# Nanobody mutations against 2-aminomuconate deaminase

Target, 2-aminomuconate deaminase: MSSKKIERLGDDRTGAGGQPLPFAPAVRAGDFVFISGQVAMKENGEIEAGGIESQTRKTMENLINALALADCTLDDIAKVGVWLDDPRDFWTFNRIYASYFPNGGPARSTVRSQIMVDAKVEIDAVVYKPLDQS

Starting nanobody, numbered sequentially along its chain: QVQLVESGGALVQPGGSLRLSCAASGFDSKNNFIRWYRQAPGKEREWVATISLENGQTAYEDSVKGRFTISRDDARNTVYLQMNSLKPEDTAVYYCAKRNPGSRNRLNDYSWGQGTQVTVSS

A model of the two together, with the target as the first chain:
């Protein structure tokens, strides 16, 4: 029996580095979980200083940490959105990204866009994970 | 039902290593995640690491990344937390925990072990 309520996950412990943000890192609505866009933000609130390889790895780590709040893994993702600041980074980004999905990745939209913080990439996710697994 | 029993806590010197164990049983489903939390005196419990018992995917809090490794031994129904390069700020009671199915996703709704004390003293 599905709950009608939207559940915010991580409300009492949002990301390291500590500005209270007006959104949750993850939100569950029944069988679906929505993961807020992740950037290569470190615990201290600063963006990872490296190029696209290091920033993709940090962004994926942050995505994995957000998924864990909802008892989800990368395998549970149905769709990702990717915002990439420099189109020259596209194939390097793809190479690092693909290493996290050795059995094939979710549906994906990738677009060129500046990120609202000084980051090279932002990734969000929509997850399908039924709750009736007791 | 769900049973979580921690062990392995000890007094260690800074820079030392310690392996904690969480014996975990009583699960009714395949979708299980075991988490380590820690609580220092006067502080709230804070998340440390998570492992999926389904596919082994792990996640770590930033301050422990590179120093701590969470792992599992399926044959023994045990989750480990290997802690290397320990610092005084790692001093805490360490708990393993599991979110209860169908419950609200709040810490008060988790199943918790009794905790094991880790003290890192210079």
């Amino acid at each position: 029996m599905s709950s009608k309520k939207i559940e915010r996950l991580g409300d009492d412990r949002t990301g390291a580095g500590g500005q209270p943000l007006p959104f949750a890192p993850a939100v569950r609505a029944g069988d679906f979980v929505f993961i807020s866009g992740q950037v290569a933000m470190k615990e201290n609130g600063e963006i990872e200083a490296g190029g696209i390889e290091s920033q993709t790895r940090k962004t994926m780590e942050n995505l994995i940490n957000a998924l864990a709040l909802a008892d989800c893994t990368l395998d549970d993702i149905a769709k990702v959105g990717v915002w990439l600041d420099d189109p020259r980074d596209f194939w390097t980004f793809n190479r690092i990204y693909a290493s996290y999905f050795p059995n094939g990745g979710p549906a994906r939209s990738t677009v060129r866009s500046q990120i609202m913080v000084d980051a090279k990439v932002e990734i969000d996710a929509v997850v399908y994970k039924p709750l009736d697994q007791s | 039902q769900v049973q979580l029993v921690e062990s392995g806590g000890a007094l260690v010197q800074p820079g030392g290593s310690l392996r904690l164990s969480c014996a975990a049983s009583g699960f009714d489903s395949k979708n299980n995640f075991i988490r380590w939390y820690r609580q220092a005196p006067g502080k709230e419990r804070e998340w440390v690491a998570t492992i999926s018992l389904e596919n082994g995917q792990t996640a770590y809090e930033d301050s422990v990344k590179g120093r701590f490794t969470i792992s599992r031994d399926d044959a023994r129904n045990t989750v480990y937390l290997q802690m290397n390069s320990l610092k005084p700020e790692d001093t805490a009671v360490y708990y393993c925990a599991k979110r209860n199915p169908g419950s609200r996703n709040r810490l008060n709704d988790y199943s918790w072990g009794q905790g094991t004390q880790v003290t890192v003293s210079s």

All structures and binding outcomes here are computational predictions, and none has been measured.

## Step 1: Pro101 to Gln, Asn105 to Phe

Both mutations lie in the binder's CDR3, where Pro101 grazes target Ser134 and Asn105 rests on target Leu9. Predicted binding is improved, and this design becomes the incumbent, the base for further mutations.

Gln101 lies against target Asp132. Phe105 hydrogen-bonds through its backbone to target Glu7 and contacts Leu9, Arg28, Leu69, Ala70, Asp71 and Leu131. Covering this partly nonpolar patch with a ring plausibly helps, though Gln101 may share the credit.

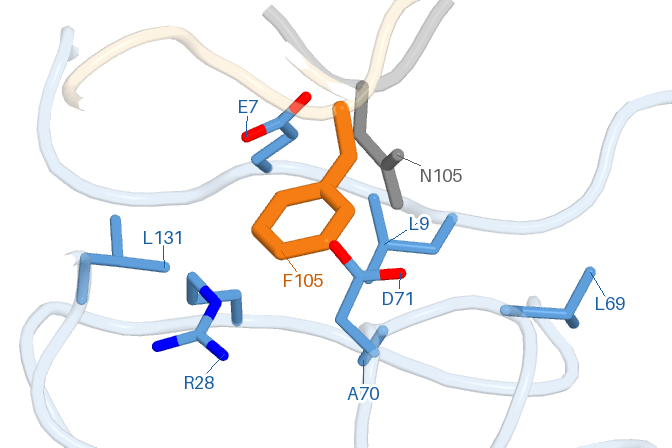
Asn105 (gray) to Phe (orange), with target residues including Leu9, Leu69, Ala70 and Leu131 in blue. These views use one predicted model apiece and draw its polar contacts as dashes; a bond that most other predictions lack is treated as absent in the text.

## Step 2: Ser52 to Leu, Gln101 to Thr

Ser52 in CDR2 brushes target Thr73, and Gln101 meets target Asp132. The variant ranks far lower than the incumbent and cannot be placed reliably on the target. Leucine may crowd a space suited to serine, or branched threonine may disturb CDR3.

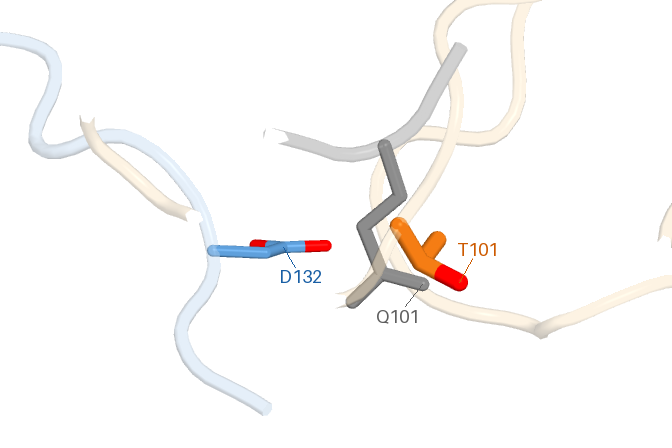
Gln101 to Thr beside target Asp132.

## Step 3: Asn31 to Ser, Gln57 to Glu

Asn31 in CDR1 grazes target Asp132. Gln57 in CDR2 lies against target Ile64 and Thr73 and hydrogen-bonds to the Leu74 backbone. The pair ranks higher and is carried forward.

Glu57 keeps those contacts and also packs against Leu74, while Ser31 lightly touches target Asp71 and Asp132. Binder Lys30 now reaches target Ser134, and binder Arg99 reaches target Leu131. The gain may reflect a subtle settling of the loops.

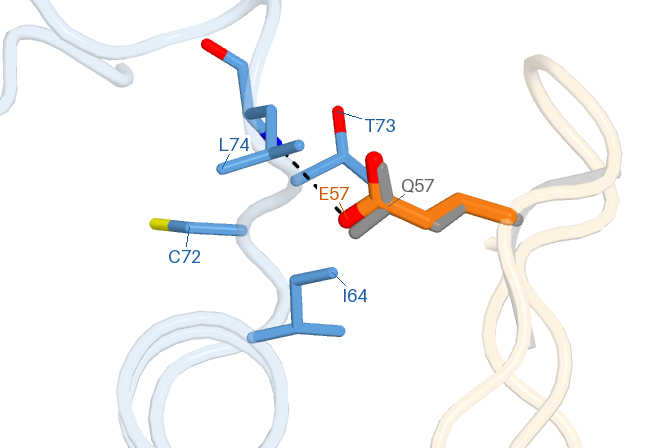
Gln57 to Glu with target Ile64, Cys72, Thr73 and Leu74.

## Step 4: Ser29 to Tyr, Ser31 to Asp, Gly102 to Lys

Both CDR1 serines brush target Asp132, Ser31 also brushes Asp71, and Gly102 in CDR3 makes a backbone hydrogen bond to Asp132. Predicted binding is greatly reduced.

The binder shifts, leaving Tyr29 and Asp31 without stable partners and Lys102 just reaching target Leu131. Binder Arg99 loses its salt bridge to Asp132. Adding an acid near two target aspartates and losing glycine's flexibility are both plausible causes.

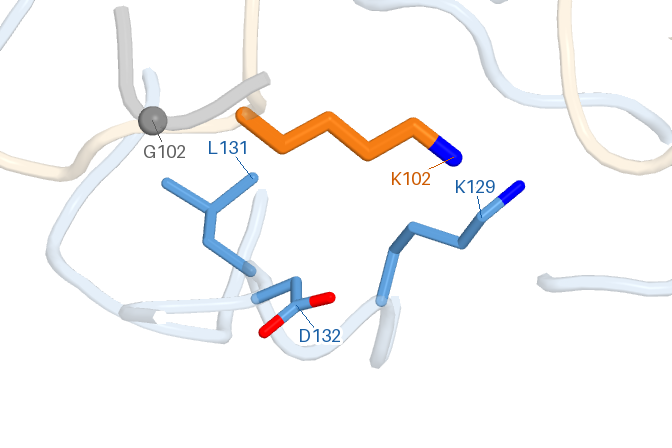
Overlay of Gly102 to Lys near target Lys129, Leu131 and Asp132.

## Step 5: Glu57 to Val, Ala59 to His, Gly102 to Arg

In CDR2, Glu57 engages target Ile64, Thr73 and Leu74, and Ala59 sits on target Asn65. Gly102 bonds to target Asp132. This combination ranks far below the incumbent.

No dependable complex emerges. Valine cannot make a side-chain hydrogen bond, and the other mutations add bulk where residues are small, so any of them could be responsible.

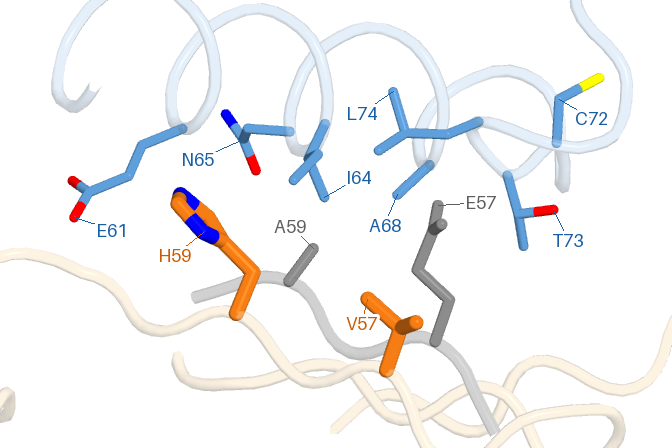
Glu57 to Val and Ala59 to His near target Ile64, Asn65, Thr73 and Leu74.

## Step 6: Arg99 to Asn, Gly102 to Arg, Arg104 to Ser

In CDR3, Arg99 forms salt bridges with target Asp71 and Asp132 and leans on Leu131. Gly102 bonds to Asp132, and Arg104 lies against target Glu7. Predicted binding is sharply reduced.

The binder's placement becomes uncertain. A likely cost is the lost charge between the two aspartates, which an arginine at 102 apparently does not replace.

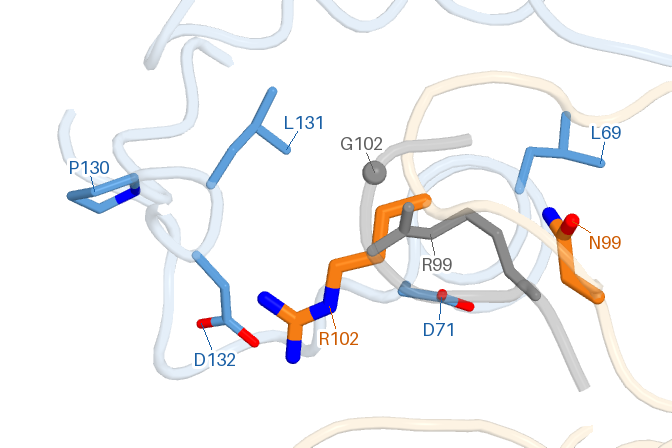
Arg99 to Asn and Gly102 to Arg near target Asp71, Leu131 and Asp132.

## Step 7: Lys30 to Ser, Thr58 to Ala, Phe105 to Ile

Lys30 in CDR1 contacts target Ser134, Thr58 in CDR2 grazes target Ile64, and Phe105 covers the patch around target Leu69. The variant ranks lower.

In a shifted pose, Ser30 has no lasting contact, Ala58 still grazes Ile64, and Ile105 retains only target Leu9. Binder Arg99 and Gln101 both lose target Asp132. Isoleucine may be too short to span the surface that the ring covers.

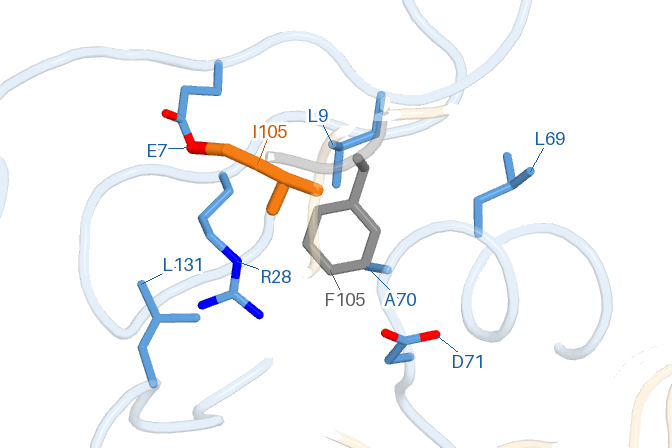
Phe105 to Ile with target Leu9, Leu69, Ala70 and Leu131.

## Step 8: Arg99 to Asn, Arg104 to Ser

Arg99 bridges target Asp71 and Asp132, and Arg104 meets target Glu7. With Gly102 left in place this time, predicted binding is again greatly reduced.

Asn99 offers only a hydrogen bond to Asp71, and Ser104 scarcely reaches Glu7. Binder Lys30 picks up a salt bridge to Asp132, but Ala59 and Gln101 lose their packing. Losing the Arg99 salt bridges seems the larger cost, though the pair is not separated here.

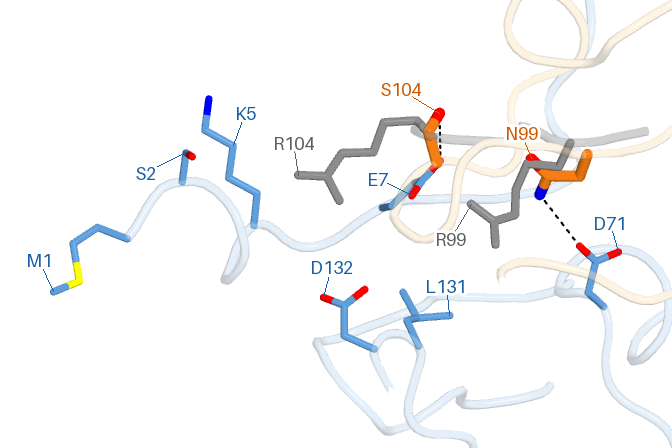
Arg99 to Asn and Arg104 to Ser with target Glu7, Asp71, Leu131 and Asp132.

## Step 9: Thr50 to Ile, Arg104 to Gly

Thr50 in CDR2 rests on target Ala68, and Arg104 on target Glu7. The result ranks far lower.

Ile50 still meets Ala68, while Gly104 only brushes Glu7. Binder Lys30 and Arg99 lose their packing against target Ser134 and Leu131, respectively. These modest contact changes do not explain so large a drop.

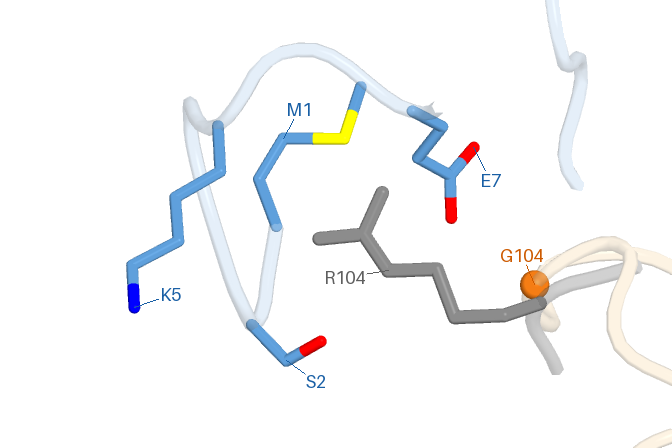
Arg104 to Gly near target Met1, Ser2, Lys5 and Glu7.

## Step 10: Phe33 to Asn, Arg35 to Trp, Arg104 to His

In CDR1, Phe33 lies across target Asp71, Cys72 and Thr73, while Arg35 forms a salt bridge with Asp71 and hydrogen-bonds to the target's Ala68 backbone. Arg104 contacts target Glu7. Predicted binding is reduced by a wide margin.

The model settles on no clear arrangement, possibly because aromatic packing and charge pairing at Asp71 are removed together.

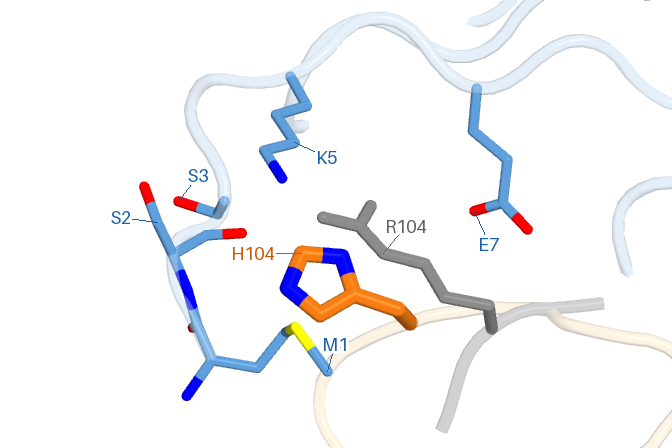
Overlay of Arg104 to His near target Met1, Lys5 and Glu7.

## Step 11: Lys30 to Ser, Glu57 to Gln, Gln101 to Arg

Lys30 touches target Ser134, Glu57 bonds to the target's Leu74 backbone, and Gln101 rests on target Asp132. Predicted binding is essentially unchanged, so the incumbent stays.

Ser30 grazes Asp132, Gln57 reproduces the glutamate's contacts, and Arg101 keeps Asp132 while hydrogen-bonding to Ser134. Unless opposing effects cancel, these positions are fairly tolerant, and 57 needs no charge.

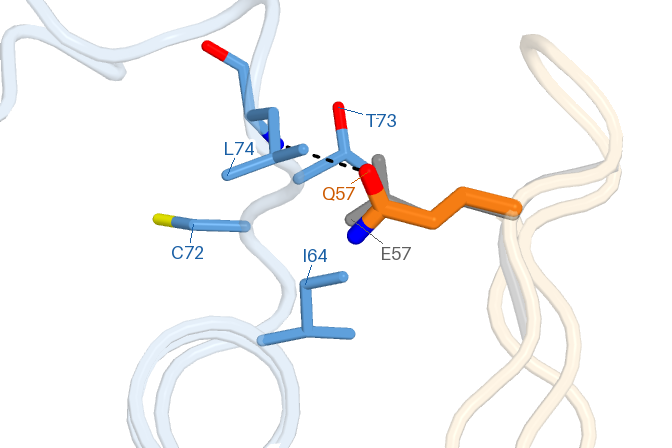
Glu57 to Gln with target Ile64, Cys72, Thr73 and Leu74.

## Step 12: Arg35 to Tyr, Arg104 to Lys

Arg35 holds target Asp71 and the Ala68 backbone, and Arg104 lies against target Glu7. The variant ranks far lower, with no trustworthy binding geometry. Lysine preserves the charge at 104, so suspicion falls mainly on Tyr35, which cannot form the salt bridge.

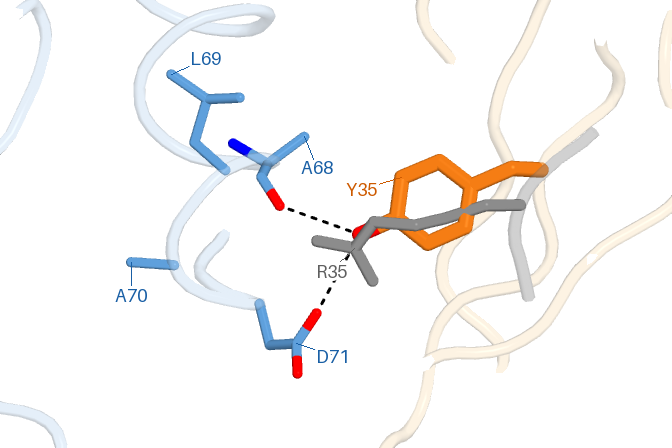
Arg35 to Tyr beside target Ala68, Leu69, Ala70 and Asp71.

## Step 13: Ser31 to Lys, Arg35 to Trp

Ser31 lightly touches target Asp71 and Asp132, and Arg35 links target Asp71 and Ala68. Predicted binding is heavily reduced.

The complex is again poorly defined. An added positive charge at 31 does not rescue it, suggesting that the exact placement of the Arg35 guanidinium matters, although tryptophan's bulk may also interfere.

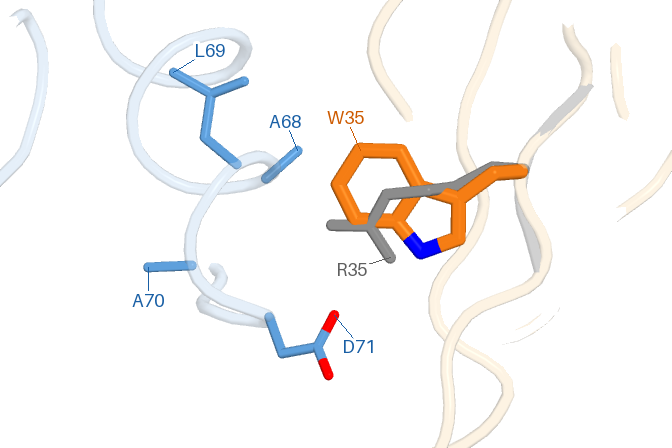
Overlay of Arg35 to Trp beside target Ala68, Leu69, Ala70 and Asp71.

## Step 14: Lys30 to Ser, Phe105 to Ile

Lys30 contacts target Ser134, and Phe105 spans the patch between target Leu9 and Leu131. This pair ranks far below the incumbent.

Ser30 finds no regular partner, Ile105 meets only target Asp71, and binder Arg99 and Gln101 lose target Asp132. Since Ser30 is tolerated in step 11, the missing ring is the likelier cause. The contacts leave unclear why step 7 suffers less.

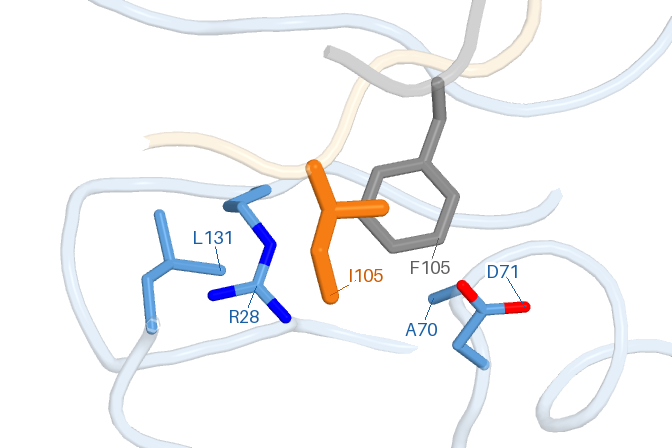
Overlay of Phe105 to Ile with target Arg28, Ala70, Asp71 and Leu131.

## Step 15: Ser103 to Gly, Arg104 to Ser, Arg106 to Ser

Of these CDR3 residues, only Arg104 consistently touches the target, at Glu7. Predicted binding is improved, and the variant becomes the incumbent.

Gly103 has no stable contact, and both new serines merely brush Glu7, so direct contacts do not explain the gain. A less bulky, less charged loop may seat Phe105 more easily. The acceptance of Ser104 also points toward Asn99 as the problem in step 8.

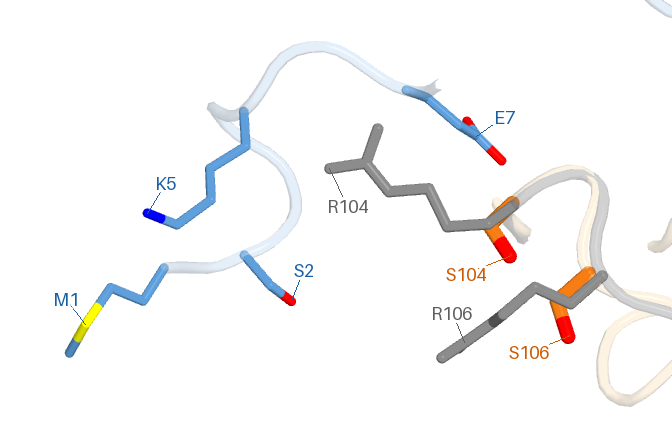
Arg104 to Ser and Arg106 to Ser near target Met1, Ser2, Lys5 and Glu7.

## Step 16: Ala59 to Ser, Ser104 to Asp, Phe105 to Tyr

Ala59 sits on target Asn65, Ser104 grazes target Glu7, and Phe105 covers its patch while its backbone bonds to Glu7. Against the new incumbent, predicted binding is greatly reduced.

Ser59 adds a hydrogen bond to Asn65, and Asp104 loses contact. Tyr105 bonds to target Arg28 but gives up Glu7, Asp71 and Leu131, and binder Arg99 loses target Asp132. Glu7 may repel the new aspartate, or the tyrosine hydroxyl may displace the ring.

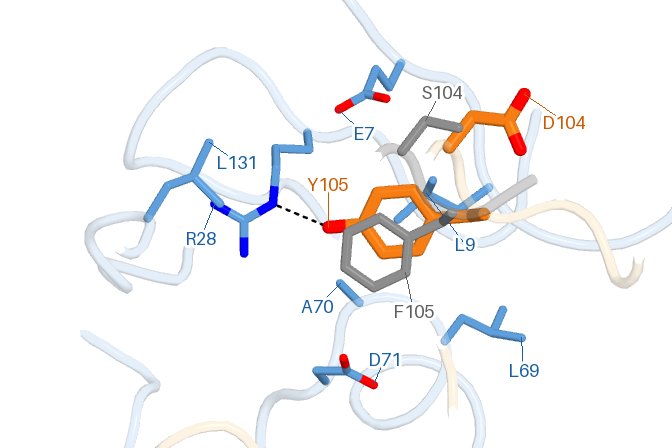
Phe105 to Tyr and Ser104 to Asp with target Glu7, Leu9, Arg28 and Leu131.

## Step 17: Phe33 to Leu, Arg35 to Asn

Phe33 covers target Asp71 through Thr73, and Arg35 engages target Ala68 and Asp71. The design ranks far lower and has no reliable docked position. Asparagine lacks arginine's reach and charge, a plausible cause, though leucine may also pack less well than the flat ring.

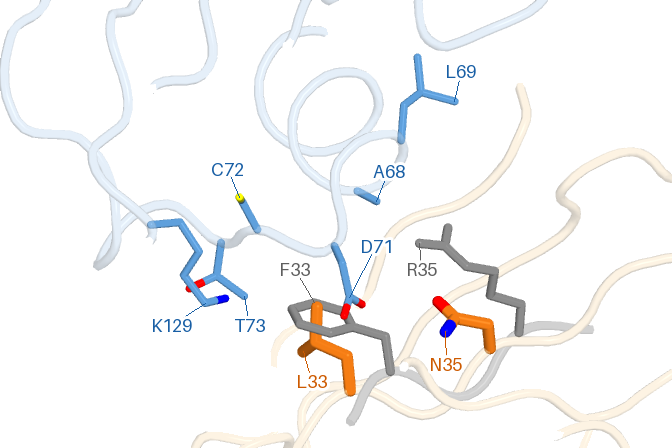
Phe33 to Leu and Arg35 to Asn with target Ala68, Asp71, Cys72 and Thr73.

## Step 18: Ser29 to Tyr, Thr50 to Trp, Arg99 to Met

Ser29 rests on target Asp132, Thr50 on target Ala68, and Arg99 pairs with target Asp71 and Asp132. Predicted binding is strongly reduced.

No convincing complex is predicted. Methionine keeps much of arginine's length but cannot form salt bridges, and the new aromatics may crowd the interface.

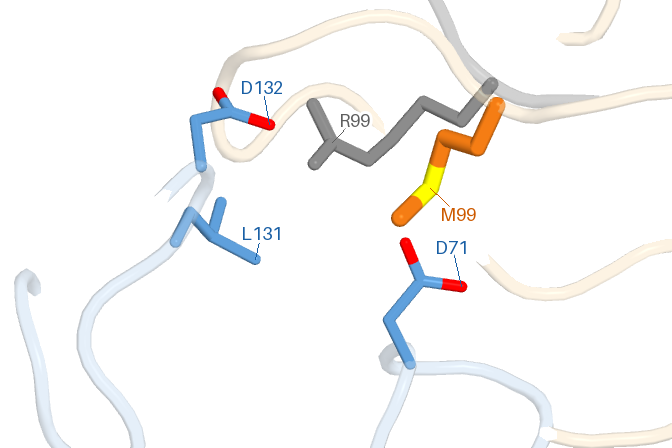
Overlay of Arg99 to Met with target Asp71, Leu131 and Asp132.

## The final design

The best design comes from step 15 and ranks far higher than the start. It carries Asn31 to Ser, Gln57 to Glu, Pro101 to Gln, Ser103 to Gly, Arg104 to Ser, Asn105 to Phe and Arg106 to Ser, and its interface is predicted with confidence.

Final sequence: QVQLVESGGALVQPGGSLRLSCAASGFDSKSNFIRWYRQAPGKEREWVATISLENGETAYEDSVKGRFTISRDDARNTVYLQMNSLKPEDTAVYYCAKRNQGGSFSLNDYSWGQGTQVTVSS

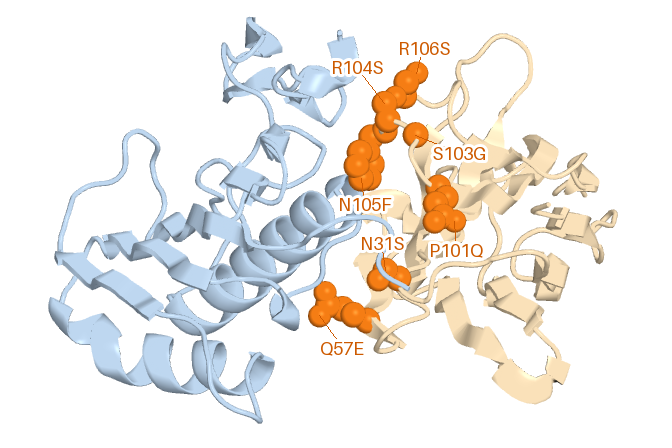
The final complex, with the target pale blue, the binder pale orange and side chains that differ from the start as orange spheres.

## What this target wants from a binder

The predictions favor well-placed positive charge: binder Arg35 against target Asp71 and the Ala68 backbone, and binder Arg99 between target Asp71 and Asp132. Every variant replacing either ranks far lower, though always alongside other mutations. They also favor phenylalanine at binder 105, over target Leu9, Leu69, Ala70 and Leu131. Binder Phe33 looks worth keeping, but it only ever changes together with Arg35.

Around this core, the predictions favor glutamate or glutamine at binder 57 for the target's Leu74 backbone, glycine at 102, and small neutral residues together at 103, 104 and 106. Binder Glu54, Asn55, Asp62 and Lys65 make polar contacts with target Lys129, Asp75, Lys58 and Glu61, respectively, but their importance is untested.

The predictions disfavor isoleucine or tyrosine at binder 105. More tentatively, because the mutations come in groups, they argue against added bulk at 29, 50, 52, 59 and 102, and against aspartate at 31 or 104, near the target's own acids.